Client: Which surface of the target, COX assembly mitochondrial protein, does the 66-residue minibinder cover?
Target sequence: MALDPAEQHLRHVEKDVLIPKIMREKARERCAEQVEDFTRCCKDSGILMVVKCRKENSALKDCLTAYYNDPAFYEECKLEYLKEREEFRKTGVPTKKRLQKLPTSM
Starting binder sequence: GILERFEEALKELASKSEKAKALADFVKDHIEEVVEEQEDNEDALELFITRAMEALEKEVEDDEND

Folding the sequences together gives this model.
Amino acid sequence: MALDPAEQHLRHVEKDVLIPKIMREKARERCAEQVEDFTRCCKDSGILMVVKCRKENSALKDCLTAYYNDPAFYEECKLEYLKEREEFRKTGVPTKKRLQKLPTSM
Amino acid sequence: GILERFEEALKELASKSEKAKALADFVKDHIEEVVEEQEDNEDALELFITRAMEALEKEVEDDEND
């Protein structure tokens, strides 16, 4: 939950770049089973993966897409971003996995 | 982006030998099908292409009798 309604207003770069980046990272974590199944198939198949592993890749696509289209998942990722932004504003210490992100601002 | 880099890698592979060209053509044909199937989800496509690039590089390195 955001602490300040005014802080819930998002800049274009936050909406179009930073939050979608969190969503991709989190969705990949949520779909880790599908990622692992696909990766295992690729290692077992070598270059034949381009034929043999399409079902596994499609299952991964379906899992990721379901999260990308889920409004509750978007809100979760948005709240995580806002929490990290507020922590940076208070401490000046950026989250390491997001060092290329824009600085937190009011 | 990633697909363009993969296609350049296939072109470079294809120039090394006739065996490598046949492999590159096979891979290219199937990648085009995956692109059509996955065009709405760049993350799944990107992972597919990344794994295909890794597998392709292995096949080239293992081909010592050209």
């Amino acid at each position: 939950m955001a602490l300040d309604p005014a802080e819930q207003h998002l800049r274009h770069v936050e909406k179009d770049v930073l939050i979608p980046k969190i969503m991709r990272e989190k969705a990949r974590e949520r779909c880790a089973e599908q990622v692992e199944d696909f990766t295992r198939c690729c290692k077992d198949s070598g270059i034949l993966m381009v034929v043999k592993c399409r079902k596994e890749n499609s299952a991964l696509k379906d899992c990721l897409t379901a999260y990308y289209n889920d409004p509750a998942f978007y809100e979760e990722c948005k709240l995580e971003y806002l929490k990290e932004r507020e922590e940076f504003r208070k401490t000046g210490v950026p989250t390491k996995k997001r060092l290329q992100k824009l600085p937190t601002s009011m | 982006g990633i697909l363009e880099r993969f296609e350049e890698a296939l072109k470079e592979l294809a120039s090394k030998s006739e065996k490598a060209k046949a492999l590159a053509d096979f891979v290219k044909d199937h990648i085009e099908e995956v692109v059509e199937e996955q065009e709405d989800n760049e993350d799944a496509l990107e992972l597919f292409i990344t794994r295909a690039m890794e597998a392709l590089e292995k096949e080239v390195e293992d081909d010592e009798n050209d």

Consultant: It covers a mostly helical face with a greasy center and a basic rim. The center is the target's F38, I47, M49, V50 and V51; around it lie the target's R24, R28, R54 and K61, with N57, T65 and Y68 offering polar contacts. The binder lays its second and third helices across this face. Its F48 sits against the greasy center, while its E33 and E37 pair with the target's R54. Structures and outcomes here are all computed, none measured: each reported effect rests on how a structure prediction model scores the interface.

Client: Weaker or stronger: the binder with V27N, A44D and A55G?

Consultant: Far weaker, by prediction, so the start remains the running best. In it, V27 on the second helix touches the target's I47. On the third helix, A44 makes a backbone H-bond to N57 and touches K61, and A55 rests on G46 and I47. The mutant has no reliably predicted placement, so its contacts can't be read. V27N may contribute, since a polar amide suits I47 poorly, but the three effects can't be separated.

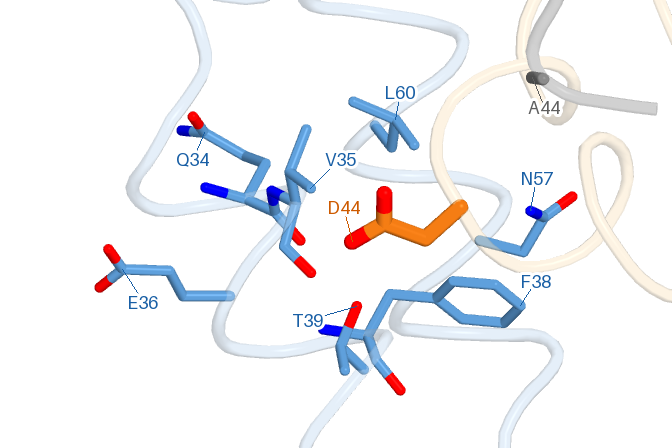
The binder's A44D, old side chain gray and new one orange, laid onto the earlier pose near the target's N57, T39 and L60 in blue. In every panel, a dashed line is a polar contact in that particular model; a bond that most other predictions lack is treated as absent in the text.

Client: Evaluate E33D, Q38V, L47W and F48N together: better binder, worse binder, or equivalent?

Consultant: Worse binder, by a large predicted margin; the starting design stands. There, E33 forms a salt bridge with the target's R54, Q38 H-bonds to N57 and lies on K61, L47 touches F38, and F48 covers F38, M49, V50, R54 and N57. The mutant's pose is too uncertain to show what replaces these. F48N perhaps hurts, by putting a polar group against greasy residues, though this mutant can't single it out.

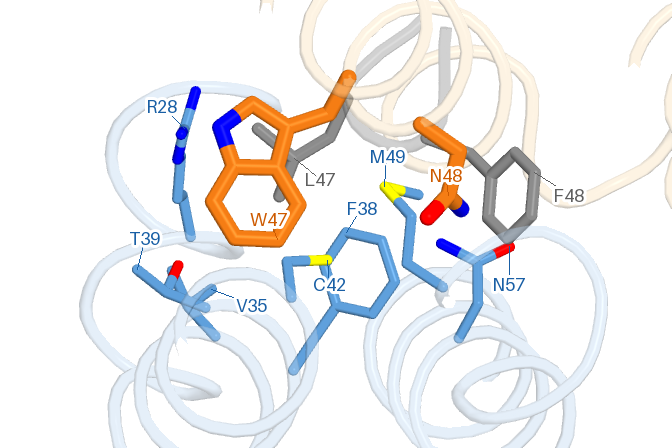
The binder's L47W and F48N laid onto the earlier pose, near the target's F38, M49 and N57.

Client: Is the binding of the binder to the target lower or higher after E33L, D43E, F48E and A52I?

Consultant: Much lower, the model predicts, and nothing is carried forward. Before the change, E33 pairs with the target's R54, D43 at the top of the third helix touches R24 and H-bonds to Y68, F48 fills the greasy center, and A52 touches M49. Again the new contacts can't be trusted. F48E would set a negative charge among apolar side chains, a likely but unisolated cost.

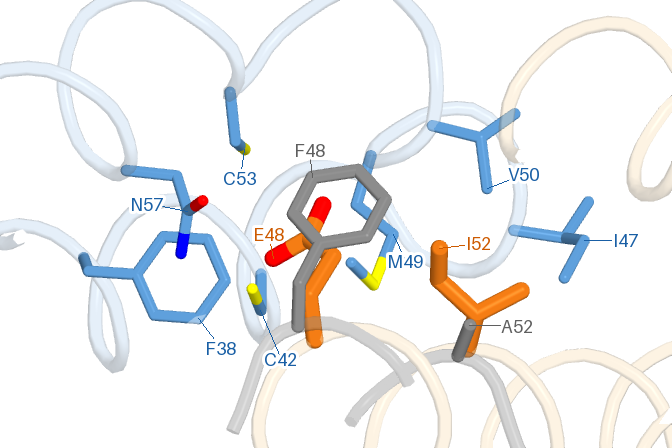
The binder's F48E and A52I laid onto the earlier pose, near the target's F38, M49 and V50.

Client: Weaker or stronger: the binder with F48N alone?

Consultant: Far weaker, as modelled, and this time one substitution carries the whole effect. The running best is still the start, where F48 touches the target's F38, M49, V50, R54 and N57. With N48 the model no longer settles on a dependable pose. The likely reason is that asparagine is smaller and polar, and can't replace phenylalanine's apolar bulk.

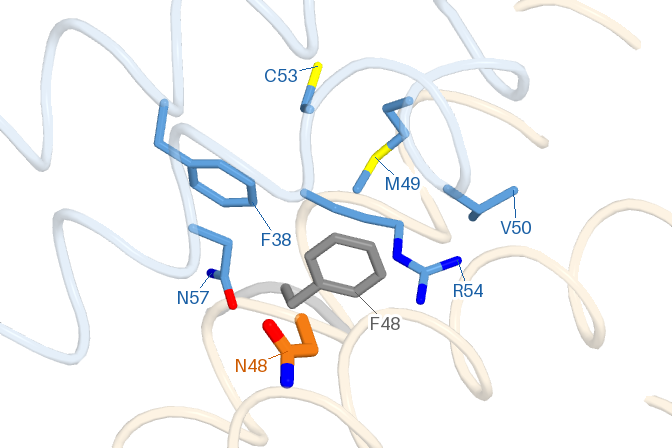
The binder's F48N laid onto the earlier pose, near the target's F38, M49, V50 and N57.

Client: Evaluate H30K, Q38N and A44S: better binder, worse binder, or equivalent?

Consultant: Better binder, according to the prediction, and all three substitutions enter the running best. K30 on the second helix keeps H30's contacts with the target's V50 and V51. N38 keeps the H-bond to N57 but loses Q38's contact with K61. S44 keeps A44's backbone H-bond to N57 and its contact with K61. Nearby, the binder's N41 loses an H-bond to the backbone of K61. The listed contacts don't explain the gain, and it can't be assigned to any one change.

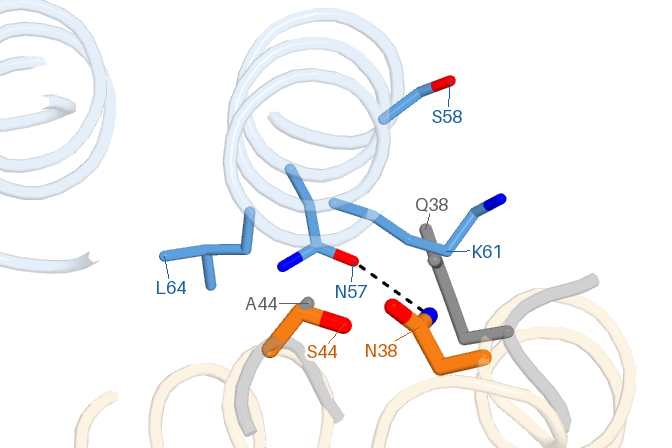
The binder's Q38N and A44S near the target's N57 and K61.

Client: Is the binding lower or higher after V27A, E37D, D40T and S44R?

Consultant: Lower, with a large predicted drop, so the running best is unchanged. In it, V27 touches the target's I47 and V50, E37 pairs with R54, the loop residue D40 pairs with K61, and S44 sits beside K61 with its backbone H-bond to N57. No trustworthy pose emerges for the mutant. S44R may add to the loss by bringing a positive charge towards K61, but four changes are tangled here.

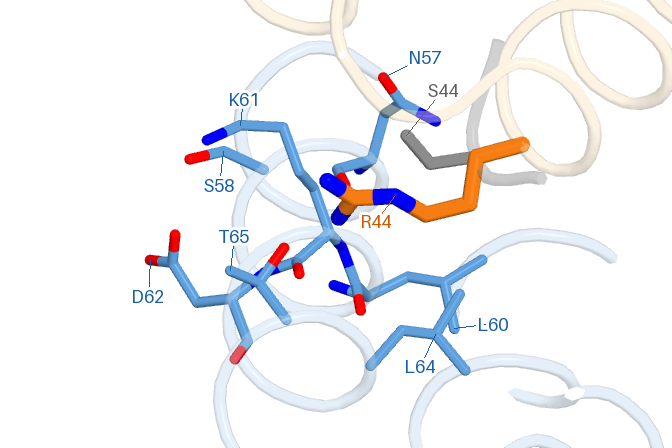
The binder's S44R laid onto the earlier pose, near the target's N57, K61 and T65.

Client: Weaker or stronger: the binder with I31Y, V34I and E59V?

Consultant: Neither; the predicted strength is about the same, and the running best is kept. On the second helix, Y31 loses I31's steady contact with the target's V50, while I34 keeps V34's contact with R54 and adds V50. Near the end of the third helix, V59 rests on I47, which E59 only grazes. The binder's R51 also loses its H-bond to T39. These gains and losses may roughly cancel.

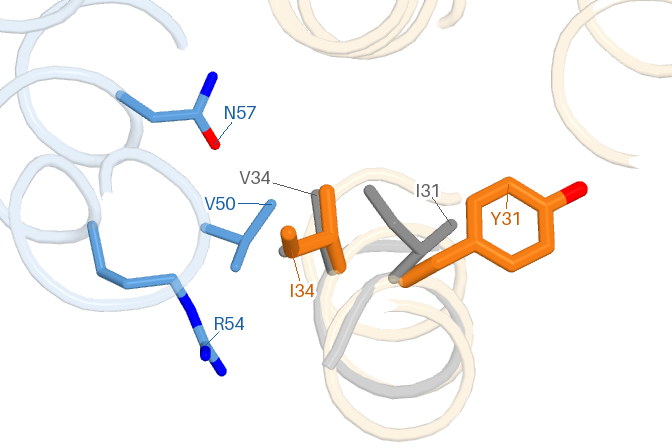
The binder's I31Y and V34I near the target's V50, R54 and N57.

Client: Evaluate V34T, N41T, F48L and A52V: better binder, worse binder, or equivalent?

Consultant: Worse binder, and the model expects a large loss; none of the four is kept. In the running best, V34 touches the target's R54, N41 in the loop touches K61 and H-bonds to T65, F48 lies on F38, M49, V50 and N57, and A52 touches M49. The mutant's own contacts are unresolved. F48L stays apolar but gives up the aromatic ring, which may matter; the group doesn't prove it.

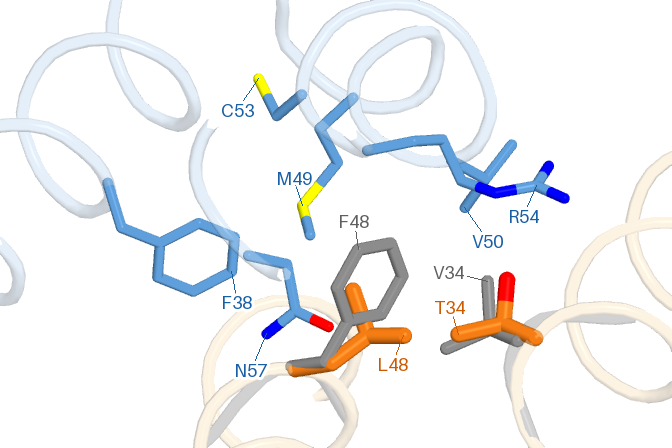
The binder's V34T and F48L laid onto the earlier pose, near the target's R54, M49 and V50.

Client: Is the binding lower or higher after V34T, N41D, D43S and R51V?

Consultant: Far lower in the prediction, leaving the running best as it was. There, V34 touches the target's R54, N41 reaches K61 and T65, D43 touches R24 and H-bonds to Y68, and R51 lies on F38, C42 and M49 with an H-bond to T39. None of the replacements has a dependable placement. One plausible cost is D43S, which removes a negative charge beside R24, but it isn't tested alone.

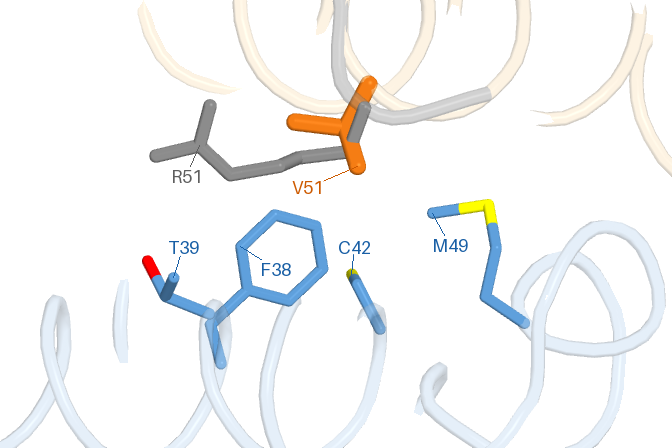
The binder's R51V near the target's F38, T39, C42 and M49.

Client: Weaker or stronger: the binder with A55N alone?

Consultant: Neither, on the model's reckoning: it comes out about level, and A55 stays in the running best for now. A55 on the third helix touches the target's G46 and I47. N55 keeps both contacts, and its side chain adds H-bonds to the backbone of C42 and G46. Meanwhile the binder's R51 loses its H-bond to T39, which may offset the gain.

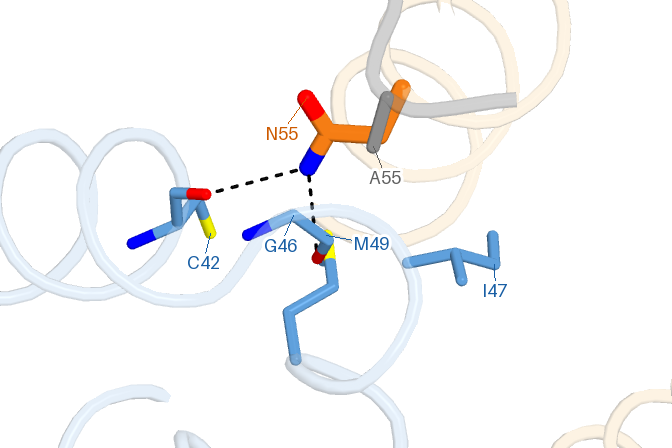
The binder's A55N near the target's C42, G46 and I47.

Client: Evaluate K30R, E33K, N38S and D43F: better binder, worse binder, or equivalent?

Consultant: Worse binder, with a large computed penalty, so the running best holds. In it, K30 touches the target's V50 and V51, E33 pairs with R54, N38 H-bonds to N57, and D43 contacts R24 and Y68. The mutant's pose is unreliable. E33K probably hurts, since it would turn a salt bridge with R54 into a meeting of like charges, though its share is unknown.

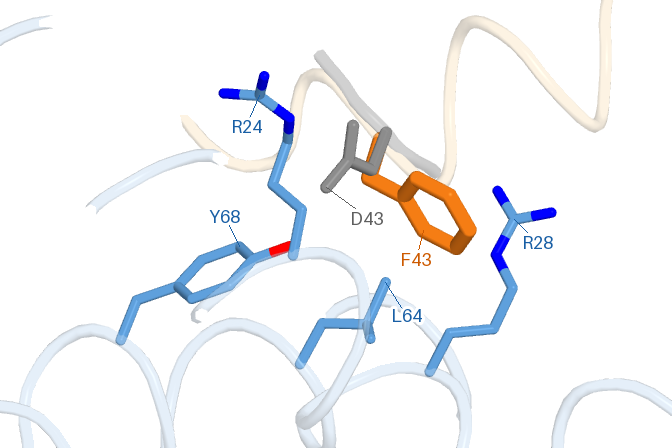
The binder's D43F laid onto the earlier pose, near the target's R24, R28 and Y68.

Client: Is the binding lower or higher after E33Y, N38D and F48H?

Consultant: Lower again, by a wide predicted margin, and nothing changes in the running best. The residues replaced are E33, paired with the target's R54; N38, H-bonded to N57; and F48, set against F38, M49, V50 and N57. Their replacements can't be placed with confidence. Histidine keeps a ring at position 48 but is more polar than phenylalanine, which may count against it here.

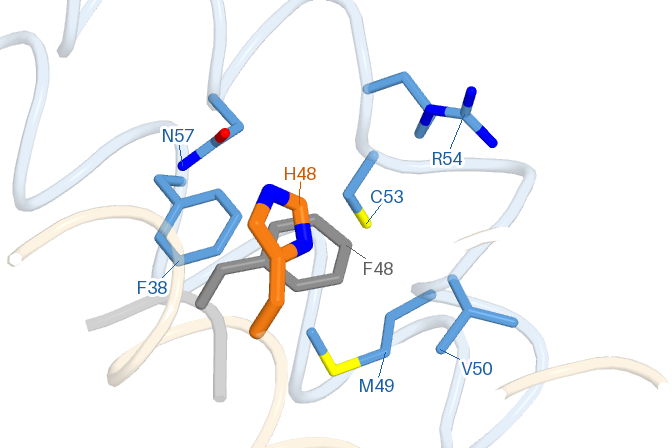
The binder's F48H laid onto the earlier pose, near the target's F38, M49 and V50.

Client: Weaker or stronger: the binder with L47M alone?

Consultant: Far weaker, says the prediction, so L47 stays in the running best. On the third helix, L47 touches the target's F38; M47 gets no reliable pose. Both side chains are apolar and similar in size, so neither simple chemistry nor the contacts explain so large a drop.

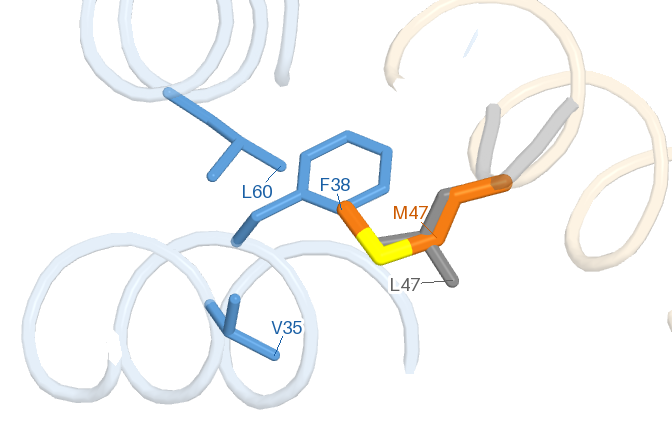
The binder's L47M laid onto the earlier pose, near the target's V35, F38 and L60.

Client: Evaluate V27I, V34M, E37R and L56Q: better binder, worse binder, or equivalent?

Consultant: Worse binder, with much weaker binding predicted; the running best carries on. It has V27 on the target's I47 and V50, V34 on R54, E37 paired with R54, and L56 on I47. The new contacts are indeterminate. E37R likely costs something by setting positive against positive at R54, but the blame can't be divided.

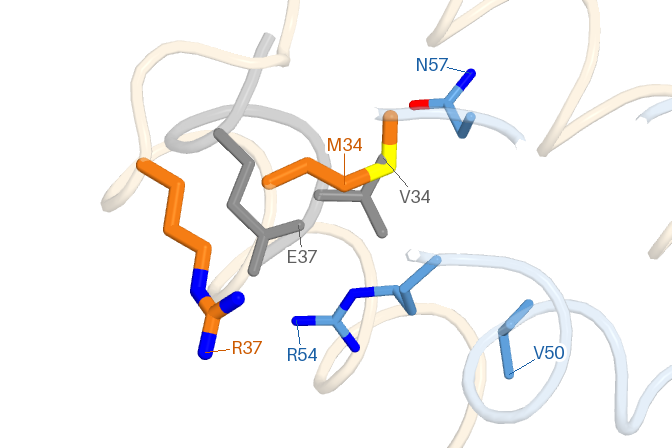
The binder's V34M and E37R laid onto the earlier pose, near the target's R54, V50 and N57.

Client: Is the binding lower or higher after D63A alone?

Consultant: Higher, by prediction, and D63A joins the running best. The residue lies near the far end of the third helix, with no steady contact to the target either before or after. The gain is therefore this substitution's own, yet the contacts don't explain it.

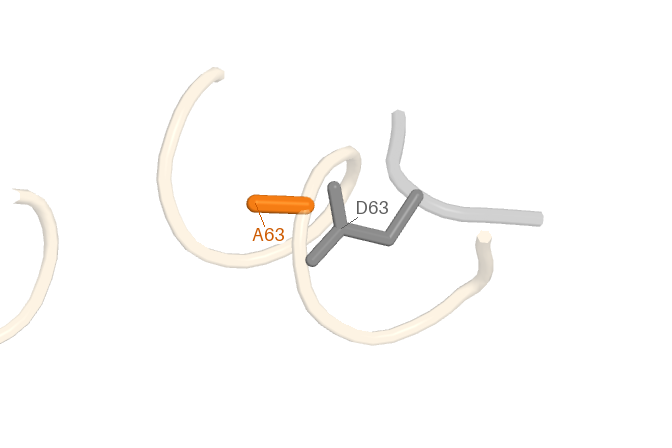
The binder's D63A, with no target residue close enough to be drawn.

Client: Weaker or stronger: the binder with F26V, S44L, F48W and A55F?

Consultant: Far weaker, in the model's view, so all four are dropped. Here the contacts can be read. V26 loses F26's hold on the target's V51. L44 swaps S44's backbone H-bond to N57 for contacts with L60, K61 and L64. W48 keeps F48's contacts and adds an H-bond to N57, and F55 still touches G46 and I47. Elsewhere, the binder's V27 and I31 lose V50, and K30 loses V51. That thinner apolar contact may outweigh the additions.

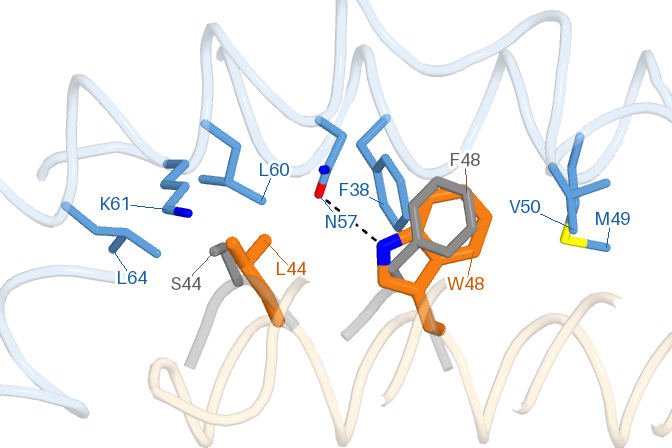
The binder's S44L and F48W near the target's K61, L64, F38 and M49.

Client: Evaluate G1S, L47M, A55N and D62A: better binder, worse binder, or equivalent?

Consultant: Better binder, the model predicts, and all four substitutions are carried forward. M47 keeps L47's contact with the target's R28 and adds V35 and L60. N55 again H-bonds to the backbone of C42 and G46 while touching G46 and I47. S1 and A62 have no steady target contact, as before. The binder's D43 also gains contact with Y68, and R51 with T39. The added contacts may help, but no single change earns the credit. L47M failed alone in an earlier background, so its effect may depend on its surroundings.

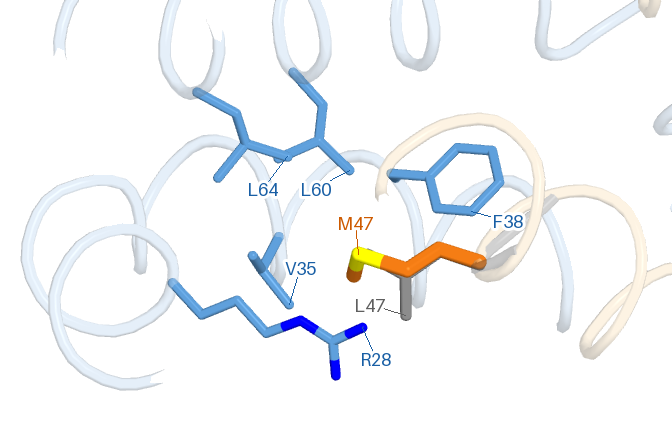
The binder's L47M near the target's R28, V35 and L60.

Client: Which design is the overall best, and what does this target want from a binder?

Consultant: The last mutant is the best overall, predicted to be far stronger than the start.
Final binder sequence: SILERFEEALKELASKSEKAKALADFVKDKIEEVVEENEDNEDSLEMFITRAMENLEKEVEAAEND

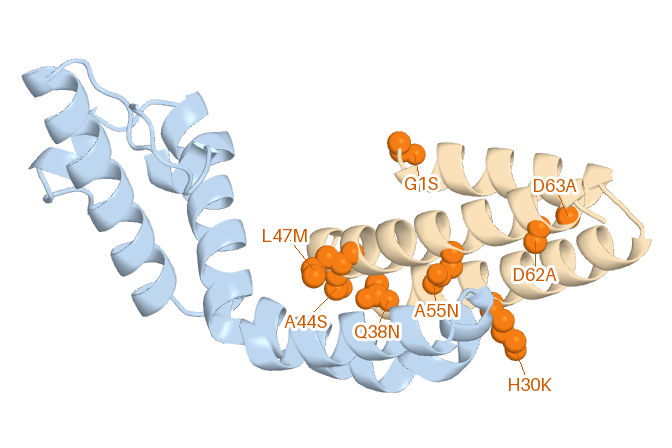
The whole final complex, target pale blue and binder pale orange, with the side chains that differ from the start as orange spheres.

Client: Which positions carry the interface, and what should a designer avoid?

Consultant: The predictions favor phenylalanine at binder position 48, against the target's F38, M49 and V50. F48N fails alone; glutamate, leucine, histidine and tryptophan appear only in failed groups. Apolar F26 and V27 serve the neighboring I47 and V51.

Acids suit the basic rim: E33 and E37 face the target's R54, and D43 faces R24 and R28. Every replacement tried at these three, even the other acid, sits in a failed group, so keeping them is the cautious choice.

Small residues fit at 44 and 52. Serine is accepted at 44, while bulkier or charged choices there, and larger apolar ones at 52, occur only in losing groups. Position 55 takes alanine or asparagine. Position 47 wants an apolar side chain, with methionine dependent on context. N38 and N41 supply H-bonds to the target's N57 and T65.

Avoid polar or charged groups against the greasy center, and positive charges facing R54. Away from the interface, losing the acid at 63 is predicted to help, for reasons the contacts don't reveal.